The target is a putative monooxygenase from Paracoccaceae, possibly a single domain of it: MALTILAQVRAVSGTEDQTRAEMTKLLAPTRAEAGCLFYDFYADNNDPCLFLFFEEWESRAHLEAHLQSPHLQACRAATADLGLTWVVNELSKVE

The starting binder is an antibody Fv, with chains VH and VL: VH: QVQLQESGGGLVQPRGSLKLSCAASGFTFSDYSMNWVRQAPGKGLEWVARIRKKLLNYATYYADSVRDRFTISRDDSQSMLYLQMNNLKTEDTGIYYCVRENKLGNMAYWGQGTTLTVSS VL: DIQLTQSPSSLAVSAGEKVTMNCKSSQNLDGYYLNFIKLAWYRQKPGQSPKLLIYWVSNRASGVPDRFTGSGSGTDFTLTISSVQAEDLAVYYCKQSNNGYTFGGGTKLEIK

Predicted complex (target, then binder):
């Protein structure tokens, strides 16, 4: 059914502003995608290198289309050499 | 335009040491991560070591086969990459390539290689 | 440790023929989100240094002809040469950089 995603990205110290700028470019086009229920981007209040996406997609097919979108591909290229690390969880609501 | 020239290869006895150098030109050296890749005679490619660009704090990484024996380093002011090789073994014999990553992190630019022979 | 197994180890074809060579990973390389598949293909002509052909599974490096096509996902990846030319005589290596760096053993292509 709906898919909830928590994606953490960690920037290398000194790249956090560039990382934030490139990730912010994803927001408007992603929110316009079919099946995007929400797509929110956060900066950690204590660790300036840590950012999170909270997202929900109507189906796996919608998520897969997002992962192939031009704006996501552009972000991958723009950030490819910044040394970013990711931790991603697909989540089911427990209650 | 991008040029990478390895040097310092030669014949060394087992347990010996040798330092390889790579002179880089045609680009801003500090902006790129660098690698050493080797190839034993008649064999395939083997990654040896990586040193990240200045932006990524020069972090270093090694293949298990060379960890604790080899040290990768760079001098951005002279545009030089180095590989210090200690306690050499016969299986270290091969051609050693200096490799620059592109801005997508791919091993896009390769030198001509320098040959190391480790033999009694 | 991710191991890459290439097949066949060698093959010989006539100019103009289509060639497919395979690279199989010991682990699933599928990316999740911005963690994408870092599977590349390199060509090494006799007496020359390796040259990057394909990166991120299917993207051609600058100056690489359209006859070279990469594809695949998960554990199975393919390099295809749609119409082999004499200058394609080489050994072809796959490489992953999803976790550490690993090269495959190579596929030797001969032109008959």
């Amino acid at each position: 059914m709906a898919l909830t995603i928590l994606a953490q990205v960690r920037a290398v110290s000194g790249t956090e502003d560039q990382t934030r700028a490139e990730m912010t470019k994803l927001l408007a086009p992603t929110r316009a995608e079919a099946g995007c229920l929400f797509y929110d981007f956060y900066a950690d209040n204590n660790d300036p290198c840590l950012f999170l996406f909270f997202e929900e997609w109507e189906s796996r097919a919608h998520l897969e289309a997002h992962l192939q979108s031009p704006h996501l591909q552009a972000c991958r290229a723009a950030t490819a050499d910044l040394g970013l690390t990711w931790v991603v969880n697909e989540l089911s609501k427990v209650e | 335009q991008v040029q990478l020239q390895e040097s310092g290869g030669g014949l060394v006895q087992p347990r010996g040491s040798l330092k390889l150098s790579c002179a880089a030109s045609g680009f801003t050296f500090s902006d790129y991560s660098m690698n050493w890749v080797r190839q034993a005679p008649g064999k395939g490619l083997e990654w040896v070591a990586r040193i990240r660009k200045k932006l990524l704090n020069y972090a270093t990484y090694y293949a298990d086969s060379v960890r604790d024996r080899f040290t990768i380093s760079r001098d951005d002011s002279q545009s030089m990459l180095y590989l210090q090789m200690n306690n050499l073994k016969t299986e270290d014999t091969g051609i050693y390539y200096c490799v620059r990553e592109n801005k997508l992190g791919n091993m896009a630019y390769w030198g001509q290689g320098t040959t190391l022979t480790v033999s009694s | 440790d991710i191991q890459l197994t290439q097949s066949p180890s060698s093959l010989a074809v006539s100019a103009g023929e289509k060639v497919t060579m395979n690279c199989k990973s010991s682990q699933n390389l599928d990316g999740y989100y911005l963690n994408f598949i870092k599977l590349a293909w390199y060509r090494q002509k006799p007496g020359q240094s390796p040259k990057l052909l394909i990166y991120w599974v299917s993207n051609r490096a600058s100056g690489v002809p359209d006859r070279f096509t990469g594809s695949g996902s998960g554990t199975d990846f393919t390099l295809t040469i749609s119409s082999v030319q004499a200058e394609d005589l080489a050994v072809y290596y796959c490489k992953q950089s999803n976790n550490g760096y690993t090269f495959g053993g190579g596929t030797k292509l001969e032109i008959k």

Numbering runs sequentially along each chain. The site includes a largely hydrophobic surface formed by target helices and strands, with M23, L72, W86 and V88 alongside the charged E55 and R76. VL residues 32 to 36, in CDR-L1, lie against it. Nearby, VH CDR-H2 and CDR-H3 meet target A77, A80, D81 and L82, and CDR-H2 also reaches V12 and T15.

All structures and binding effects here are computed, and none is measured. Each trial is compared with the parent, the best design up to that point.

What is the expected affinity change for L to V at VH position 56? A large decrease. In the parent, this CDR-H2 leucine packs against target V12 and L82. With valine, the complex has no reliable modelled arrangement. Valine is also hydrophobic, but it is shorter and branches closer to the backbone, so it may fail to reach across that patch.

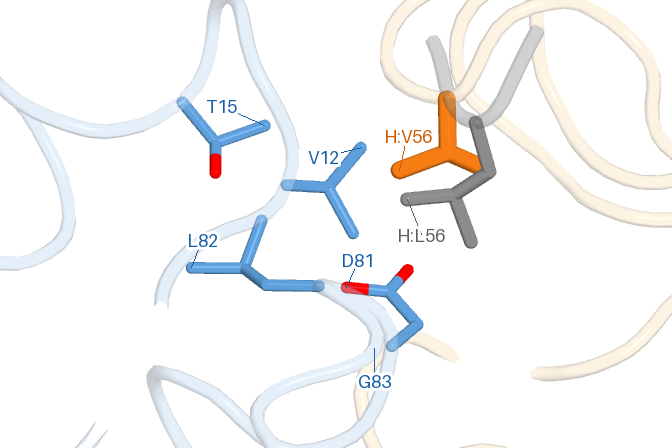
L to V at VH position 56 near target V12, T15, D81 and L82, with the old side chain gray, the new one orange and target residues blue. Each close-up shows one of several predicted models, with close polar atoms joined by dashes; the text counts only contacts that most of the models share.

Is predicted binding better after E to Y at VH position 101, or not? No, it is worse. The CDR-H3 glutamate sits near target D81, a pairing of like charges. Tyrosine removes that pairing but finds no lasting contact, while VH R52 loses its salt bridge to D81 and VH L104 leaves target A80. The glutamate may help organize the neighboring loops, or the ring may crowd them.

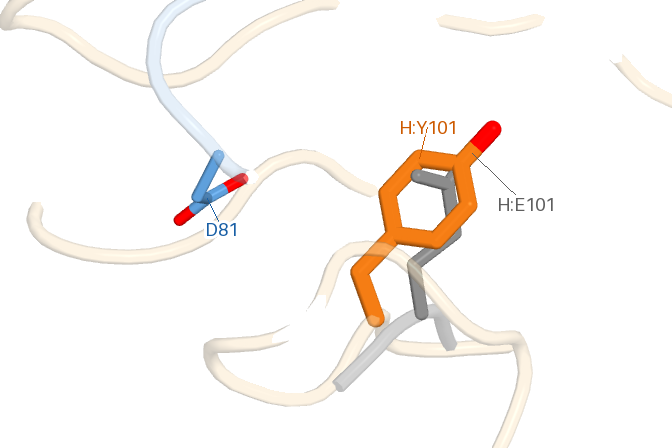
E to Y at VH position 101, with target D81.

After N to G at VL position 98, how well is this binder expected to bind? Probably about as well as before. Neither residue keeps a contact with the target from this spot in CDR-L3, which fits the lack of effect. The parent keeps its asparagine.

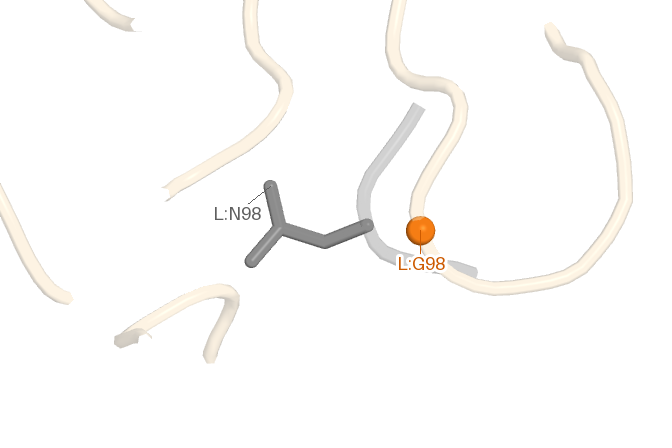
N to G at VL position 98, with no target residue close enough to draw.

What affinity change is expected from N to H at VH position 102? A large decrease. The asparagine only grazes target D81, yet with histidine the binder cannot be placed with confidence. So light a contact does not explain the loss, though the larger ring might disturb the shape of CDR-H3.

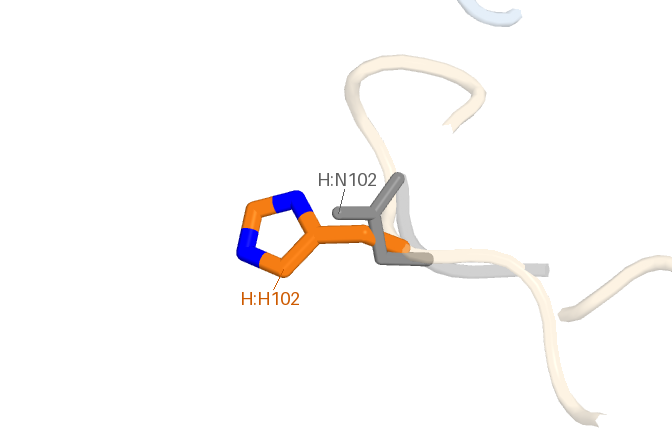
N to H at VH position 102, with no target residue near enough to show.

Is modelled binding better after L to W at VH position 56 together with L to Y at VL position 34? No, it is much worse. The VH leucine rests on target V12 and L82, and the VL leucine on M23, L72, R76 and W86. With both enlarged to aromatics, no dependable binding geometry emerges. Crowding is plausible, but either mutation could be responsible.

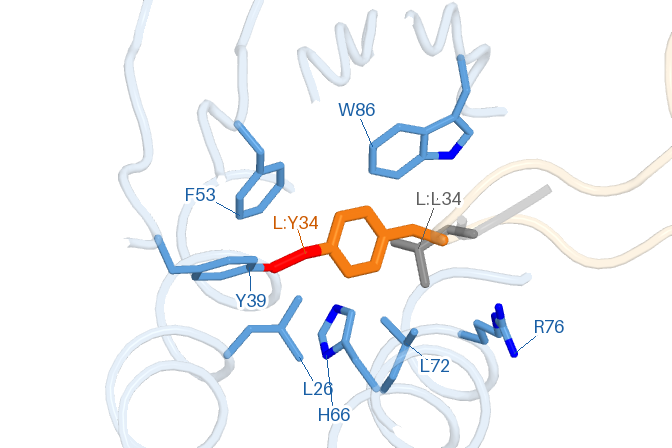
L to Y at VL position 34, with target residues including Y39, F53, L72, R76 and W86.

After L to G at VH position 56, how well should this binder bind? Probably far less well than before. Glycine has no side chain to cover target V12 and L82, and the binder's placement again becomes uncertain. Together with valine, this suggests that the patch needs a side chain with enough reach.

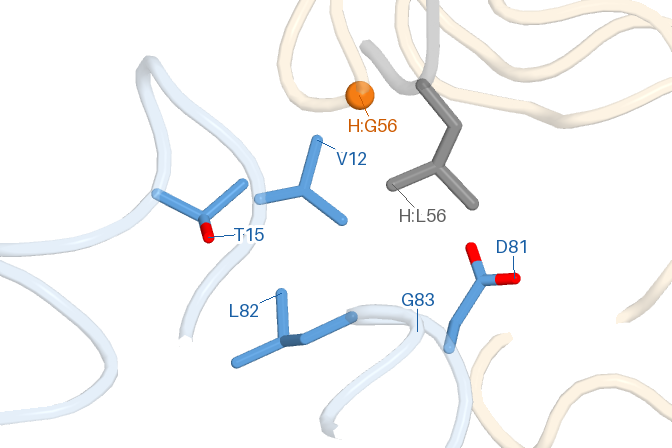
L to G at VH position 56, with target V12, T15, D81 and L82.

What is the expected affinity change for L to Q at VL position 34? None to speak of. Glutamine still touches target W86 but gives up leucine's packing on M23, L72 and R76, and VL N35 also loses W86. The contacts do not explain why this costs so little; perhaps leucine fits only loosely. The parent is unchanged.

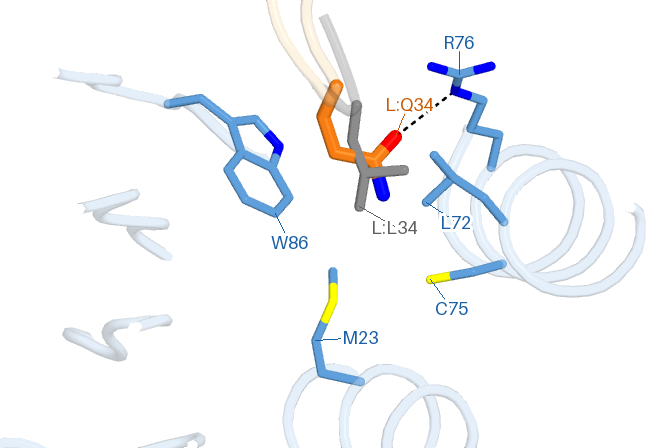
L to Q at VL position 34, with target M23, L72, C75, R76 and W86.

Is predicted binding better after G to A at VH position 105 together with N to E at VL position 35? Better, yes, and the pair enters the parent. Where the CDR-H3 glycine merely brushes target D81, alanine packs against it. The VL glutamate lies on target W86, as the asparagine does. The added methyl group may fill a gap or steady the loop, but neither mutation is tested alone, so the credit cannot be divided.

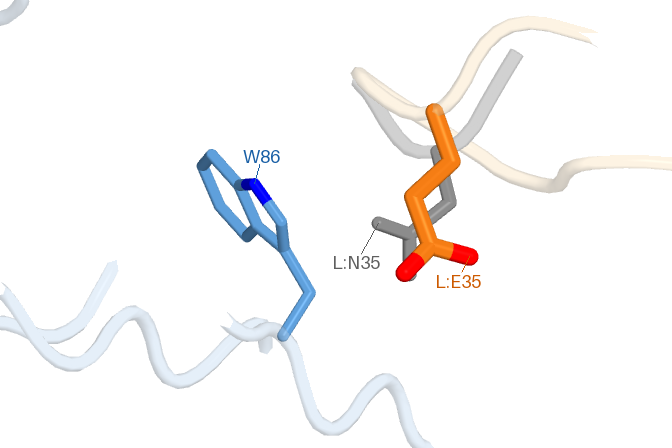
N to E at VL position 35, with target W86.

After F to Y at VL position 36, how well is this binder predicted to bind? Probably about as well as before. Both rings pack against target R76, and the added hydroxyl finds no hydrogen-bond partner on the target. The parent keeps phenylalanine.

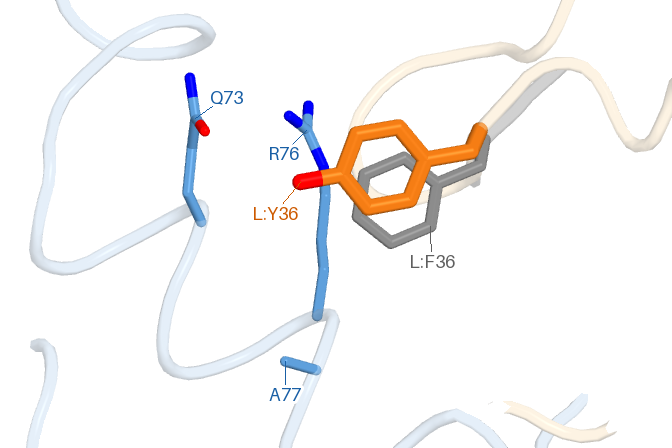
F to Y at VL position 36, with target Q73, R76 and A77.

What affinity change is expected from L to F at VL position 34? An increase, making this the new parent. Leucine now packs on target M23, L72 and W86. Phenylalanine keeps these, adds C75 and R76, and hydrogen-bonds to R76 through its backbone. A broader nonpolar ring appears to fill this pocket more completely.

Other contacts shift too. VL Y32 gains packing and a hydrogen bond with target E90, VL Y33 loses its hydrogen bond to target Y39, and VH R52 replaces VH K53 in bonding to the backbone of target D81.

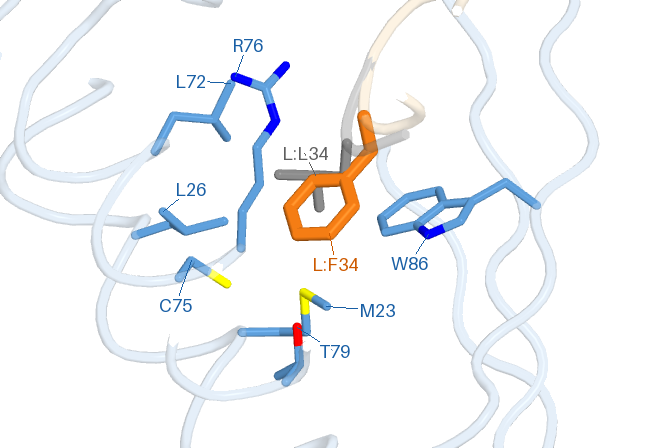
L to F at VL position 34, with target residues including M23, L72, C75, R76 and W86.

Is modelled binding better after F to P at VL position 34, or not? No, it is worse. Proline retains target W86 and the backbone hydrogen bond to R76, but loses M23, L72 and C75. VL Y32 also comes away from target V88 and E90. Although VL F36 picks up target Q73 and VH K53 regains its backbone bond to D81, the small, rigid residue probably leaves the pocket underfilled and alters the loop.

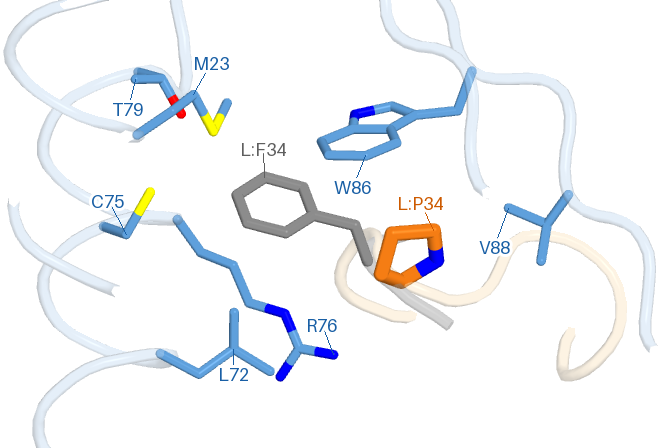
F to P at VL position 34, with target residues including M23, L72, C75, R76 and W86.

After L to V at VH position 104 together with F to K at VL position 34, how well should this binder bind? Probably far less well than before. The shorter CDR-H3 residue keeps target A80 but loses A77. Lysine trades M23, C75 and R76 for packing on L26 and F53, a hydrogen bond to Y39 and a salt bridge with E55, while VL Y32 loses target E90. Stripping water from a charged group may cost more than those new bonds repay, but the valine could also account for the loss.

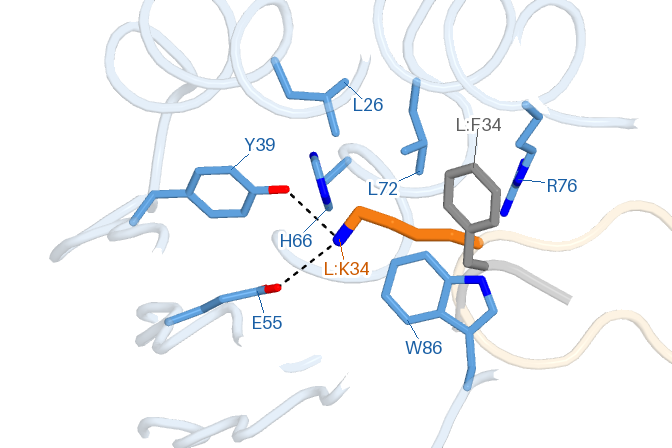
F to K at VL position 34, with target residues including L26, Y39, E55, L72 and W86.

What is the expected affinity change for F to V at VL position 36? An increase, and valine is carried into the parent. It packs against target R76 just as phenylalanine does, so the contacts do not explain the gain. Since tyrosine makes no difference here, a compact side chain may simply suit the loop better than a ring.

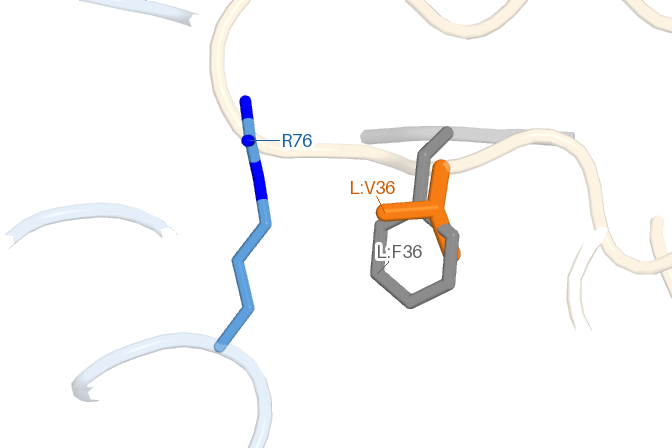
F to V at VL position 36, with target R76.

Is predicted binding better after L to R at VH position 56, or not? No, it is worse. Arginine still packs on target L82 and adds a hydrogen bond to the backbone of D81, but it loses V12. Around D81, VH R52 regains its salt bridge and VH K53 packs, while VH A105 loses contact and the like charge of VH E101 draws close. Arginine seems to have the reach without leucine's nonpolar fit.

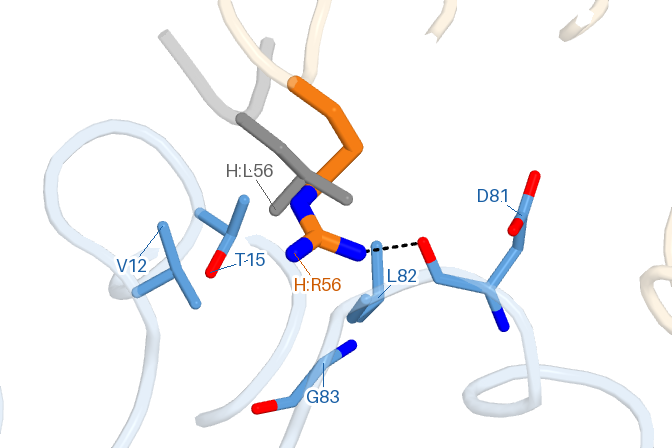
L to R at VH position 56, with target V12, T15, D81 and L82.

After Y to F at VL position 33 together with F to H at VL position 34, how well is this binder expected to bind? Probably far less well than before. Without its hydroxyl, residue 33 loses its hydrogen bond to target E55, and its ring shifts from A7 and W86 toward I5 and L63. Histidine bonds to E55 instead and keeps W86, but gives up M23, L72, C75 and R76. Both the lost hydroxyl and the vacated pocket could contribute, and this trial cannot separate them.

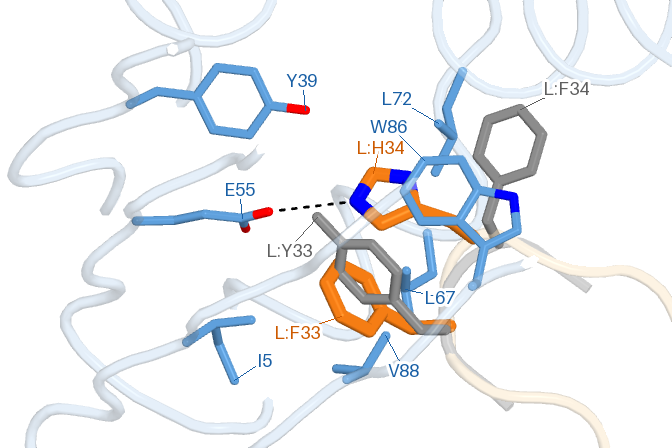
Y to F at VL position 33 and F to H at VL position 34, with target residues including E55, L67, L72, W86 and V88.

The best design overall carries VH A105 and VL F34, E35 and V36. It has a confidently modelled interface and is predicted to bind far better than the starting antibody: VH: QVQLQESGGGLVQPRGSLKLSCAASGFTFSDYSMNWVRQAPGKGLEWVARIRKKLLNYATYYADSVRDRFTISRDDSQSMLYLQMNNLKTEDTGIYYCVRENKLANMAYWGQGTTLTVSS VL: DIQLTQSPSSLAVSAGEKVTMNCKSSQNLDGYYFEVIKLAWYRQKPGQSPKLLIYWVSNRASGVPDRFTGSGSGTDFTLTISSVQAEDLAVYYCKQSNNGYTFGGGTKLEIK

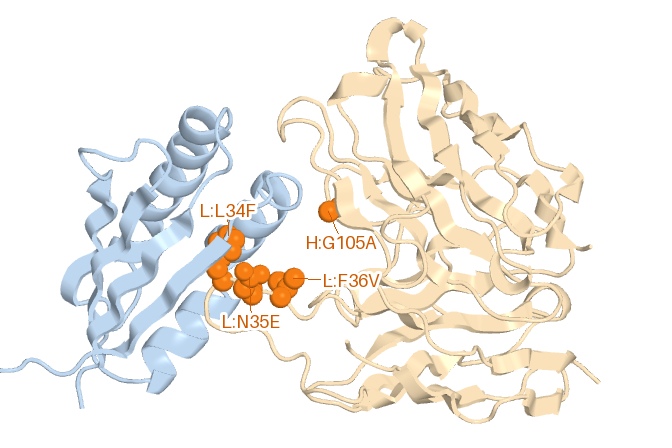
The final complex, with the target pale blue, the binder pale orange and side chains that differ from the start as orange spheres.

For this target, the predictions favor a nonpolar aromatic at VL 34, with phenylalanine filling the pocket of target M23, L72, C75, R76 and W86. Beside it, VL Y33 hydrogen-bonds to target E55, VL Y32 covers V88, and compact VL V36 is preferred to a ring against R76. On the VH side, they favor leucine at 56 over target V12 and L82. VH R52 and K53 supply polar partners for target D81, and VH L104 covers A77 and A80. VH A105 and VL E35 are supported only as a pair.

The predictions argue against shortening or charging VH 56, placing proline at VL 34, or introducing tyrosine at VH 101 or histidine at VH 102, despite how little those CDR-H3 positions touch the target. Tyrosine, lysine and histidine at VL 34 also fare badly, though only in combination with other mutations. Where a variant trades nonpolar packing for new hydrogen bonds or salt bridges, its predicted binding is weaker.